Designing a minibinder for a Ferrimonas DUF413 protein

This site on a DUF413 domain-containing protein from Ferrimonas poses a mixed chemical problem. A cluster of flexible, charged arginines lies beside a stretch of exposed backbone and threonines, so a binder has to make up for the water it displaces from a largely polar surface. All structures here are modelled, and every effect on binding is a prediction rather than a measurement.

Target sequence: MSASQSFSCVQKFFDDRHFPRGFRRSGSFTITEADLLESCGFAMQELSEGKREPICPEEEAFVQFAQGARPAETQLEKIWAKYLKASKGKRIHTVGNAAPSTGGRAPAKSVAALTAE

Starting binder, 73 residues: SHMSRKERSNYLWDLAERKYRKEIMRLQNAYDYYYRLIVENYDEKYQREQERIFEKWARLYKKMEREVDRRLQ

In silico complex, binder last:
Amino acid sequence: MSASQSFSCVQKFFDDRHFPRGFRRSGSFTITEADLLESCGFAMQELSEGKREPICPEEEAFVQFAQGARPAETQLEKIWAKYLKASKGKRIHTVGNAAPSTGGRAPAKSVAALTAE
Amino acid sequence: SHMSRKERSNYLWDLAERKYRKEIMRLQNAYDYYYRLIVENYDEKYQREQERIFEKWARLYKKMEREVDRRLQ
């Protein structure tokens, strides 16, 4: 919860492709979870990809979780797992029903908003 | 129109969240409460309750989404 030093980054995390209304209004996250994902998600992504070295035990534990060496135990780890699961489900649902292309073109609103795009 | 579809959507979502503010906050507080219980004293019962709370959260947000989409037409 209090992550003043750990998982710090200046960039807010967002994923307009899978969550066009943001995390909070997606129904996939509570308010607290969405806020943490926005503030810490970029750092979590970089740690999971090895683009950032962990600087504290919480980040070290997160890397082990992301590599599959530990289950999700902390709040941020559970949020990240929830994000990965939710984004995968939304992508499969959206791509399979609406997108004609095999690559991710602009799939948002392709099903419901024919004239908006 | 001067107001974009995105701006209208945000406005309607603000209204919906105000309408259900009490229930949203009640569910959020309950979810966080069980999170702390699970961390401090794991019990499968607490995990099941937290899952039930999240199911209510998801249904409430789906309800709000339907209301917003209907008005956005």

On the binder's first helix, W13, D14 and E17 face the target's arginine cluster (R21, R24, R25). Farther along, Q28, Y31 and D32 meet target T30 through E33, and Y35 reaches target Q75. On the second helix, F54, W57 and Y61 cover the target loop around G27 and F29, while E65 and D69 pair with target R21. Each design mutates the incumbent, the best binder so far.

We begin with Q28N/R36Q. Q28 hydrogen-bonds to target T32 and the I31 backbone, while R36 has no lasting partner. The pair yields a binder predicted to be tighter, and becomes the incumbent. N28 keeps those bonds and adds target T30 and the T32 backbone, and binder I24 settles against target I31. The shorter amide probably fits better, although it is not tested alone.

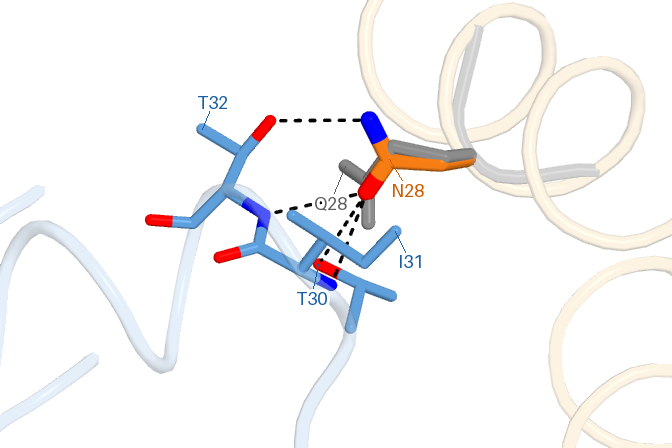
Q28N beside target T30, I31 and T32, with the old side chain gray, the new one orange and target residues blue. Only one of the repeated predictions is pictured each time, with dashes for its possible hydrogen bonds; the text counts only contacts that most of the models share.

In S9E/E49K/W57N, only W57 starts with steady contacts, covering target F29 through I31. The modelled interface becomes stronger, and all three mutations carry forward. E9 forms a salt bridge to target R21 and binder N10 bonds to target R25, while N57 only grazes the loop and K49 stays free. Gains at the arginines may outweigh the lost packing.

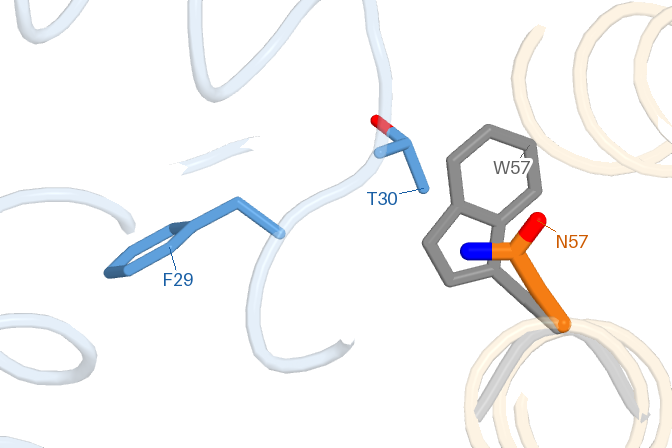
W57N beside target F29 and T30.

W13Q/N57L/Y61R changes the lightly engaged N57 and two rings: W13, against target R21 and R25, and Y61, against target R24, R25 and G27. The mutations severely compromise predicted affinity, and no reliable pose emerges. Aromatic faces suit arginine, so losing both while adding positive charge is a plausible cause.

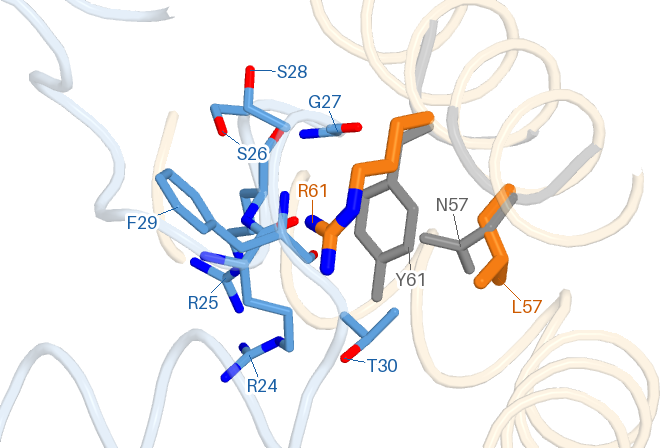
Y61R and N57L along target R24 through T30.

E9D/W13Y/Y61W shortens the acid on target R21 and exchanges those two ring types. It yields a looser binder in the prediction. D9 keeps the salt bridge and both rings still lie on the arginines, though binder E17 stops packing against target R25. The contacts do not clearly explain the decline.

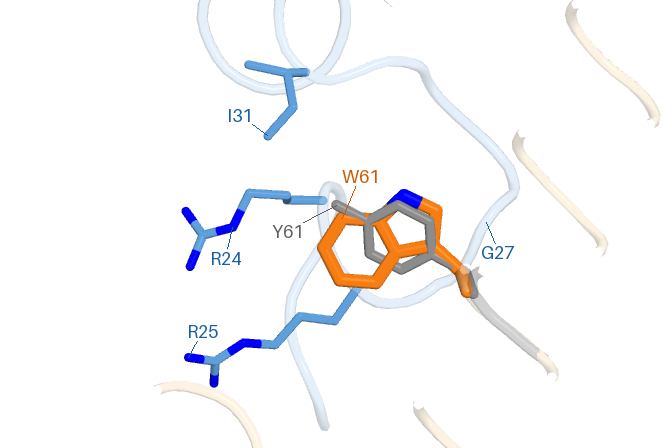
Y61W with target R24, R25, G27 and I31.

W13Q/Y35T/Y61Q replaces the rings on the arginines and the one on target Q75. The computed interface becomes much weaker, with no dependable placement. The polar replacements probably cannot supply the same broad packing surface.

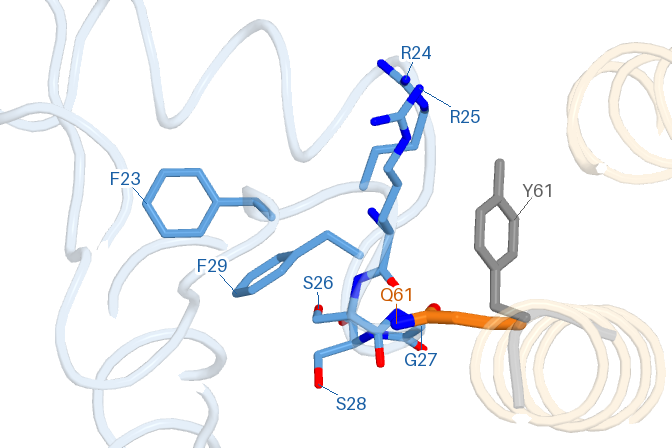
Y61Q along target F23 through F29.

E17W/F54Y/Y61R alters E17, which bridges target R24 and R25, F54, which lies on target S28 through T30 and K82, and Y61 at the arginines. Predicted affinity falls sharply and the pose is uncertain. Removing an acid and adding a base near a positive cluster is likely costly, and the effect of F54Y cannot be separated out.

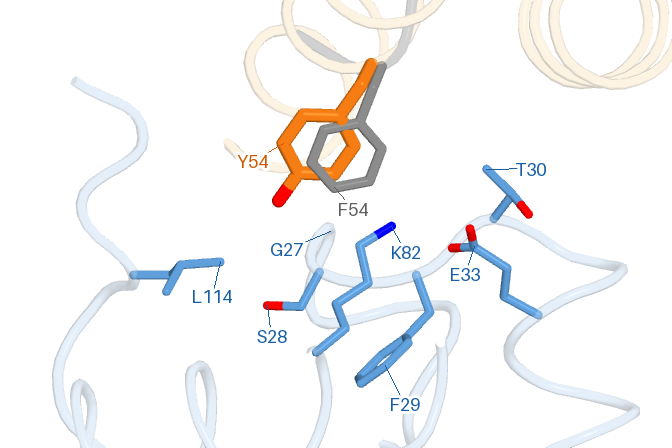
F54Y near target F29, T30, E33 and K82.

N28Q/V39D restores glutamine against target I31 and puts a charge at V39, which has no steady contact. The result is a far looser predicted binder without a trustworthy pose. The starting design docked with Q28, so V39D may contribute, perhaps by disturbing the binder's own helix.

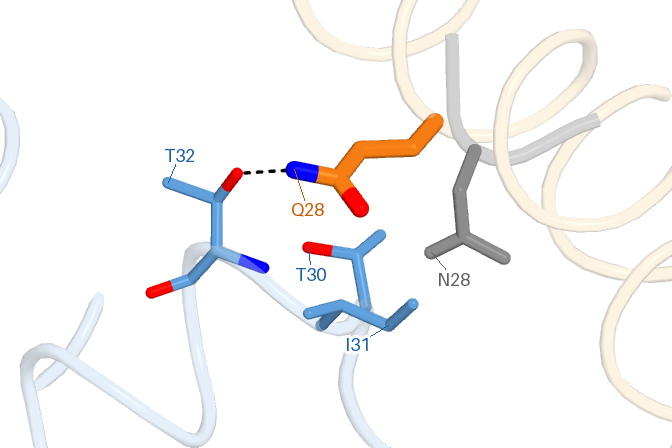
N28Q beside target T30, I31 and T32.

A58H/E65Q enlarges a residue that brushes target G27 and neutralizes a partner of target R21. The modelled interface becomes weaker. The binder shifts, H58 only skims the loop, Q65 hydrogen-bonds to target R21, and binder E9 also loses its salt bridge. Lost charge pairing or added bulk could be responsible.

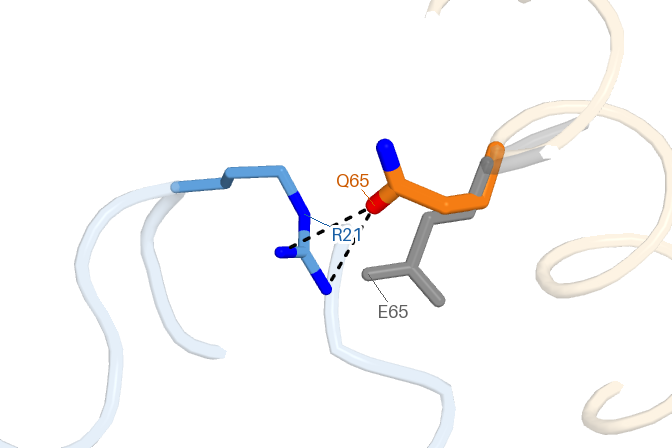
E65Q beside target R21.

Y35I/F54I/N57W removes the rings at target Q75 and at T30 and K82, and returns tryptophan to the edge of the loop. The mutations greatly compromise expected affinity. In a shifted pose, W57 regains its loop contacts and I35 still meets target Q75, but I54 hardly reaches the target. Tryptophan apparently cannot compensate for the other changes.

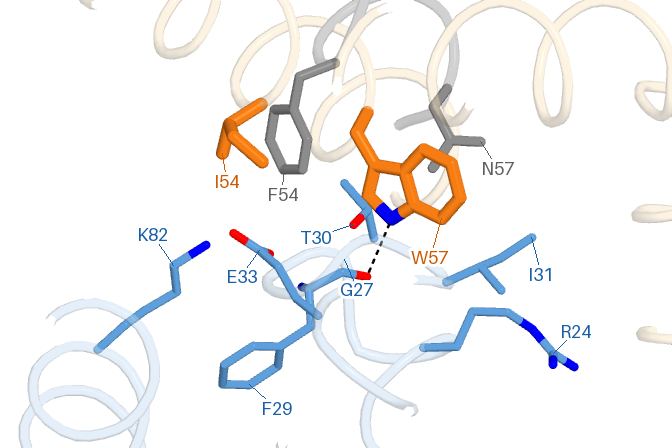
F54I and N57W near target F29, T30, I31 and K82.

D14I/N57H/Y61S changes an acid paired with target R25, the light loop contact at N57, and the Y61 ring on the arginines. It yields a much looser binder in the model. H57 bonds to the target F29 backbone, but I14 and S61 make only glancing contact, and binder E17 loses its bridge to target R24. A poorer hold on the arginines is the likely cause.

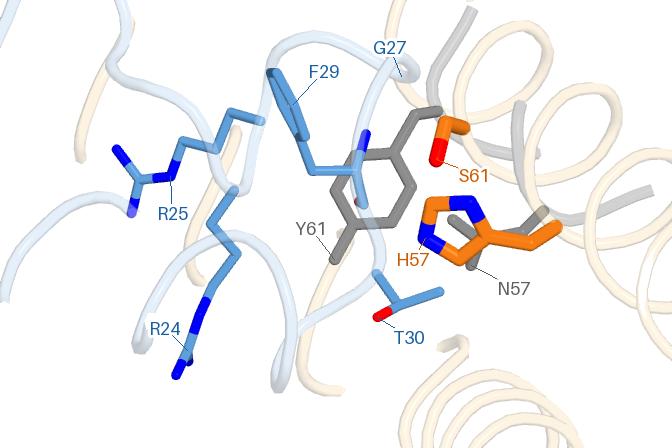
Y61S and N57H near target R24, R25, G27 and F29.

N10L/N28Y/N57Y replaces asparagines at target R25, I31 and the F29 loop, respectively. The predicted interface becomes far weaker, and no convincing pose is found. Leucine's side chain cannot hydrogen-bond, and tyrosine may be too large for position 28.

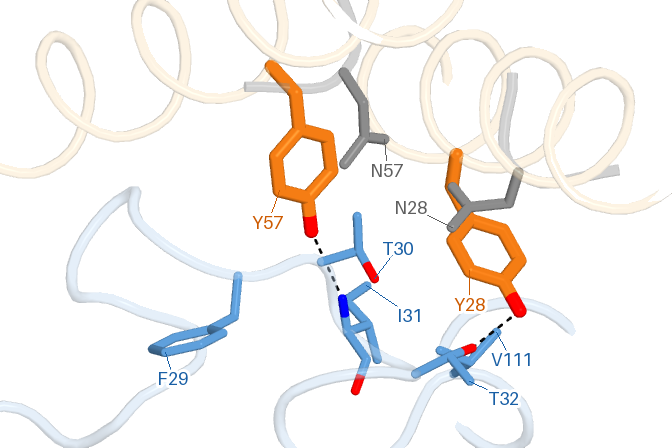
N28Y and N57Y near target F29 through T32.

N28E/Y35D/D43N puts acids at the contacts with target I31 and Q75, and changes D43, a binder loop residue with no steady partner. Computed affinity suffers badly. E28 still hydrogen-bonds well, but D35 leaves target Q75 and binder D32 loses its bond to target T32. The missing ring or the gathering of acids near target E33 may be to blame.

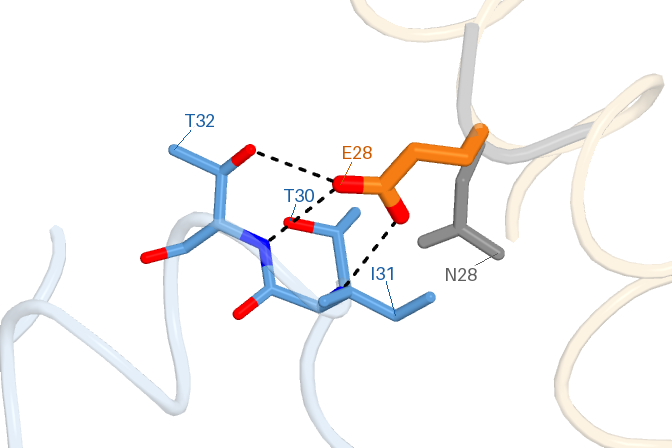
N28E beside target T30, I31 and T32.

W13L/N28W takes the ring off target R21 and R25 and enlarges the contact with target I31. It yields a far looser predicted binder that cannot be placed reliably. Lost arginine packing and crowding at position 28 are both plausible.

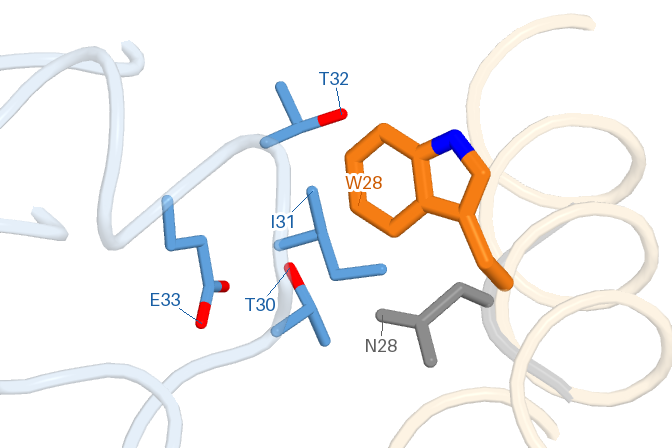
N28W along target T30 through E33.

N10Q/A58I lengthens the amide bonded to target R25 and enlarges the alanine near target G27. The modelled interface becomes much weaker. Both new side chains make only marginal contact, binder E9 lets go of target R21, and binder F54 leaves target F29. As with A58H, extra bulk may disturb how the helices sit, but neither design isolates it.

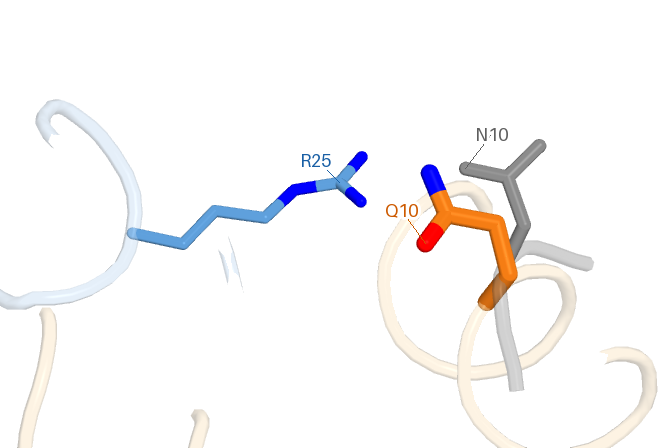
N10Q beside target R25.

E9F/W13G/Y61N removes an acid and both rings from the arginine cluster. The mutations heavily compromise predicted affinity, leaving no credible pose. Besides the lost contacts, glycine may destabilize the first helix.

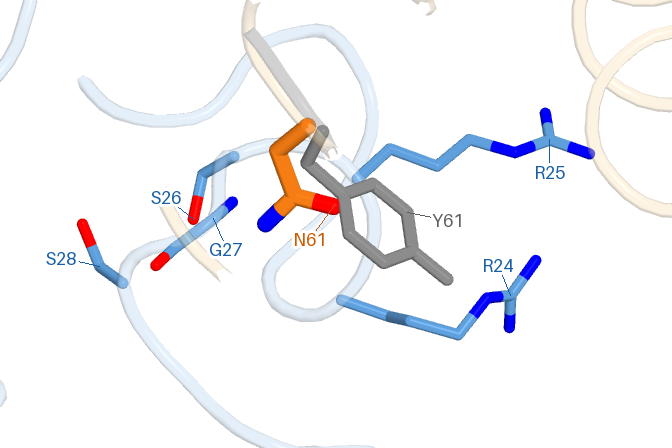
Y61N along target R24 through S28.

N10W/W13D/M25L changes two partners of target R25 and a methionine that grazes target I31. The expected result is a much looser binder, and its pose is unresolved. A complementary charge at position 13 seems insufficient to replace the ring, at least alongside these other mutations.

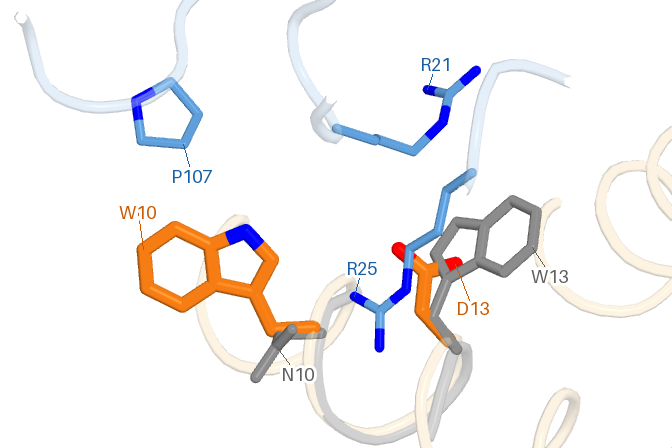
W13D and N10W near target R21 and R25.

E17Q/N57Y neutralizes the acid bridging target R24 and R25 and enlarges the residue skimming target F29 and T30. The computed interface becomes weaker. Y57 now lies against the loop and bonds to the target I31 backbone, but Q17 only hydrogen-bonds to target R25, and binder E9 loses target R21. The salt bridges probably matter more than the added packing.

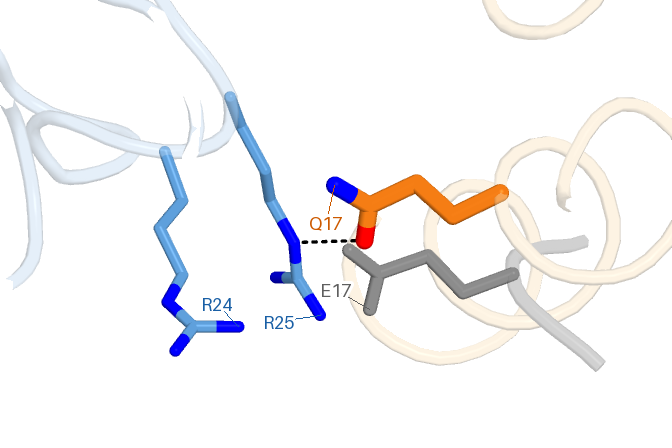
E17Q beside target R24 and R25.

In D32N/Q50I/D69E, D32 hydrogen-bonds to target T32, while Q50 and D69 have no steady contact in the incumbent. The mutations boost predicted affinity and are carried forward. N32 both bonds to and packs against target T32, binder N28 recovers target T30 and the T32 backbone, and binder I24 returns to target I31. Binder E9 loses target R21, and binder Y31 its bond to target E33. A neutral amide may sit better here, although I50 and E69 could help without touching the target.

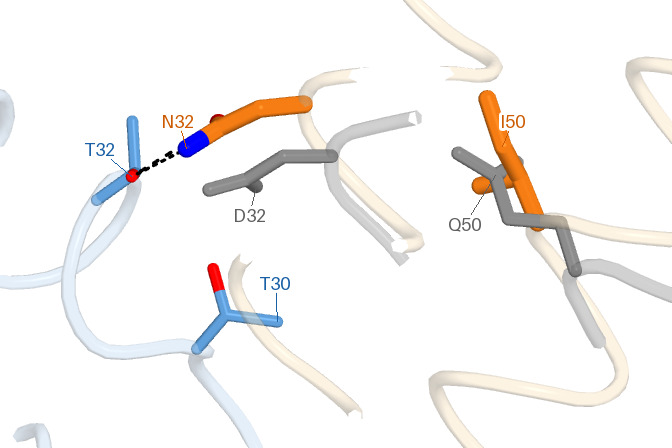
D32N and Q50I with target T30 and T32.

N28D/E55A puts a charge on the residue bonded to target T30 through T32 and trims E55, which has no regular partner. It yields a binder predicted to be about equivalent, so the incumbent stays. D28 keeps the same hydrogen bonds, suggesting that length matters more than neutrality here.

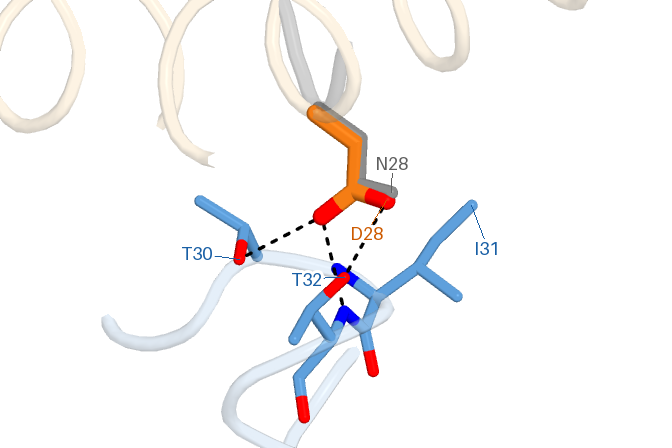
N28D beside target T30, I31 and T32.

The best design overall carries S9E/Q28N/D32N/R36Q/E49K/Q50I/W57N/D69E. Its interface is modelled with confidence, and it is predicted to bind far better than the start.

Final sequence: SHMSRKERENYLWDLAERKYRKEIMRLNNAYNYYYQLIVENYDEKYQRKIERIFEKNARLYKKMEREVERRLQ

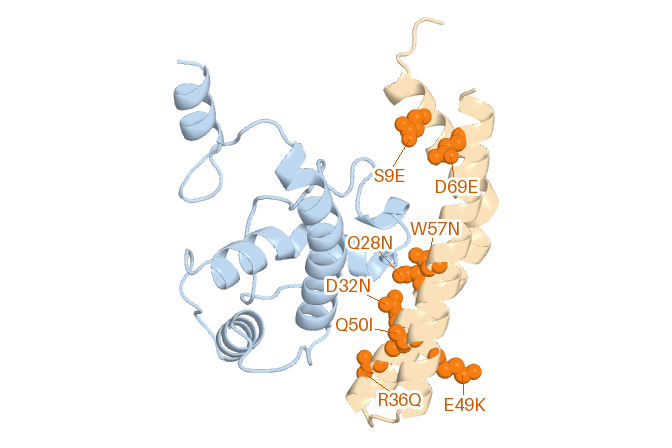
The final complex, with the target pale blue, the binder pale orange and side chains that differ from the start as orange spheres.

At the target's arginines, the predictions favor aromatic faces at binder W13 and Y61, surrounded by acids at D14, E17 and E65 and a short amide at N10. At target T30 through T32 they favor short hydrogen-bonding side chains, asparagine or aspartate at binder position 28 and asparagine at 32, with I24 and Y31 packing alongside. Binder F54 and Y35 supply rings toward target K82 and Q75, whereas asparagine suffices at 57, where it ends up bonded to the target's loop backbone. Because mutations always came in groups, individual roles remain inferences, but the predictions argue against stripping the rings at 13, 35, 54 and 61, neutralizing the acids paired with the arginines, or adding bulk at 28 and 58.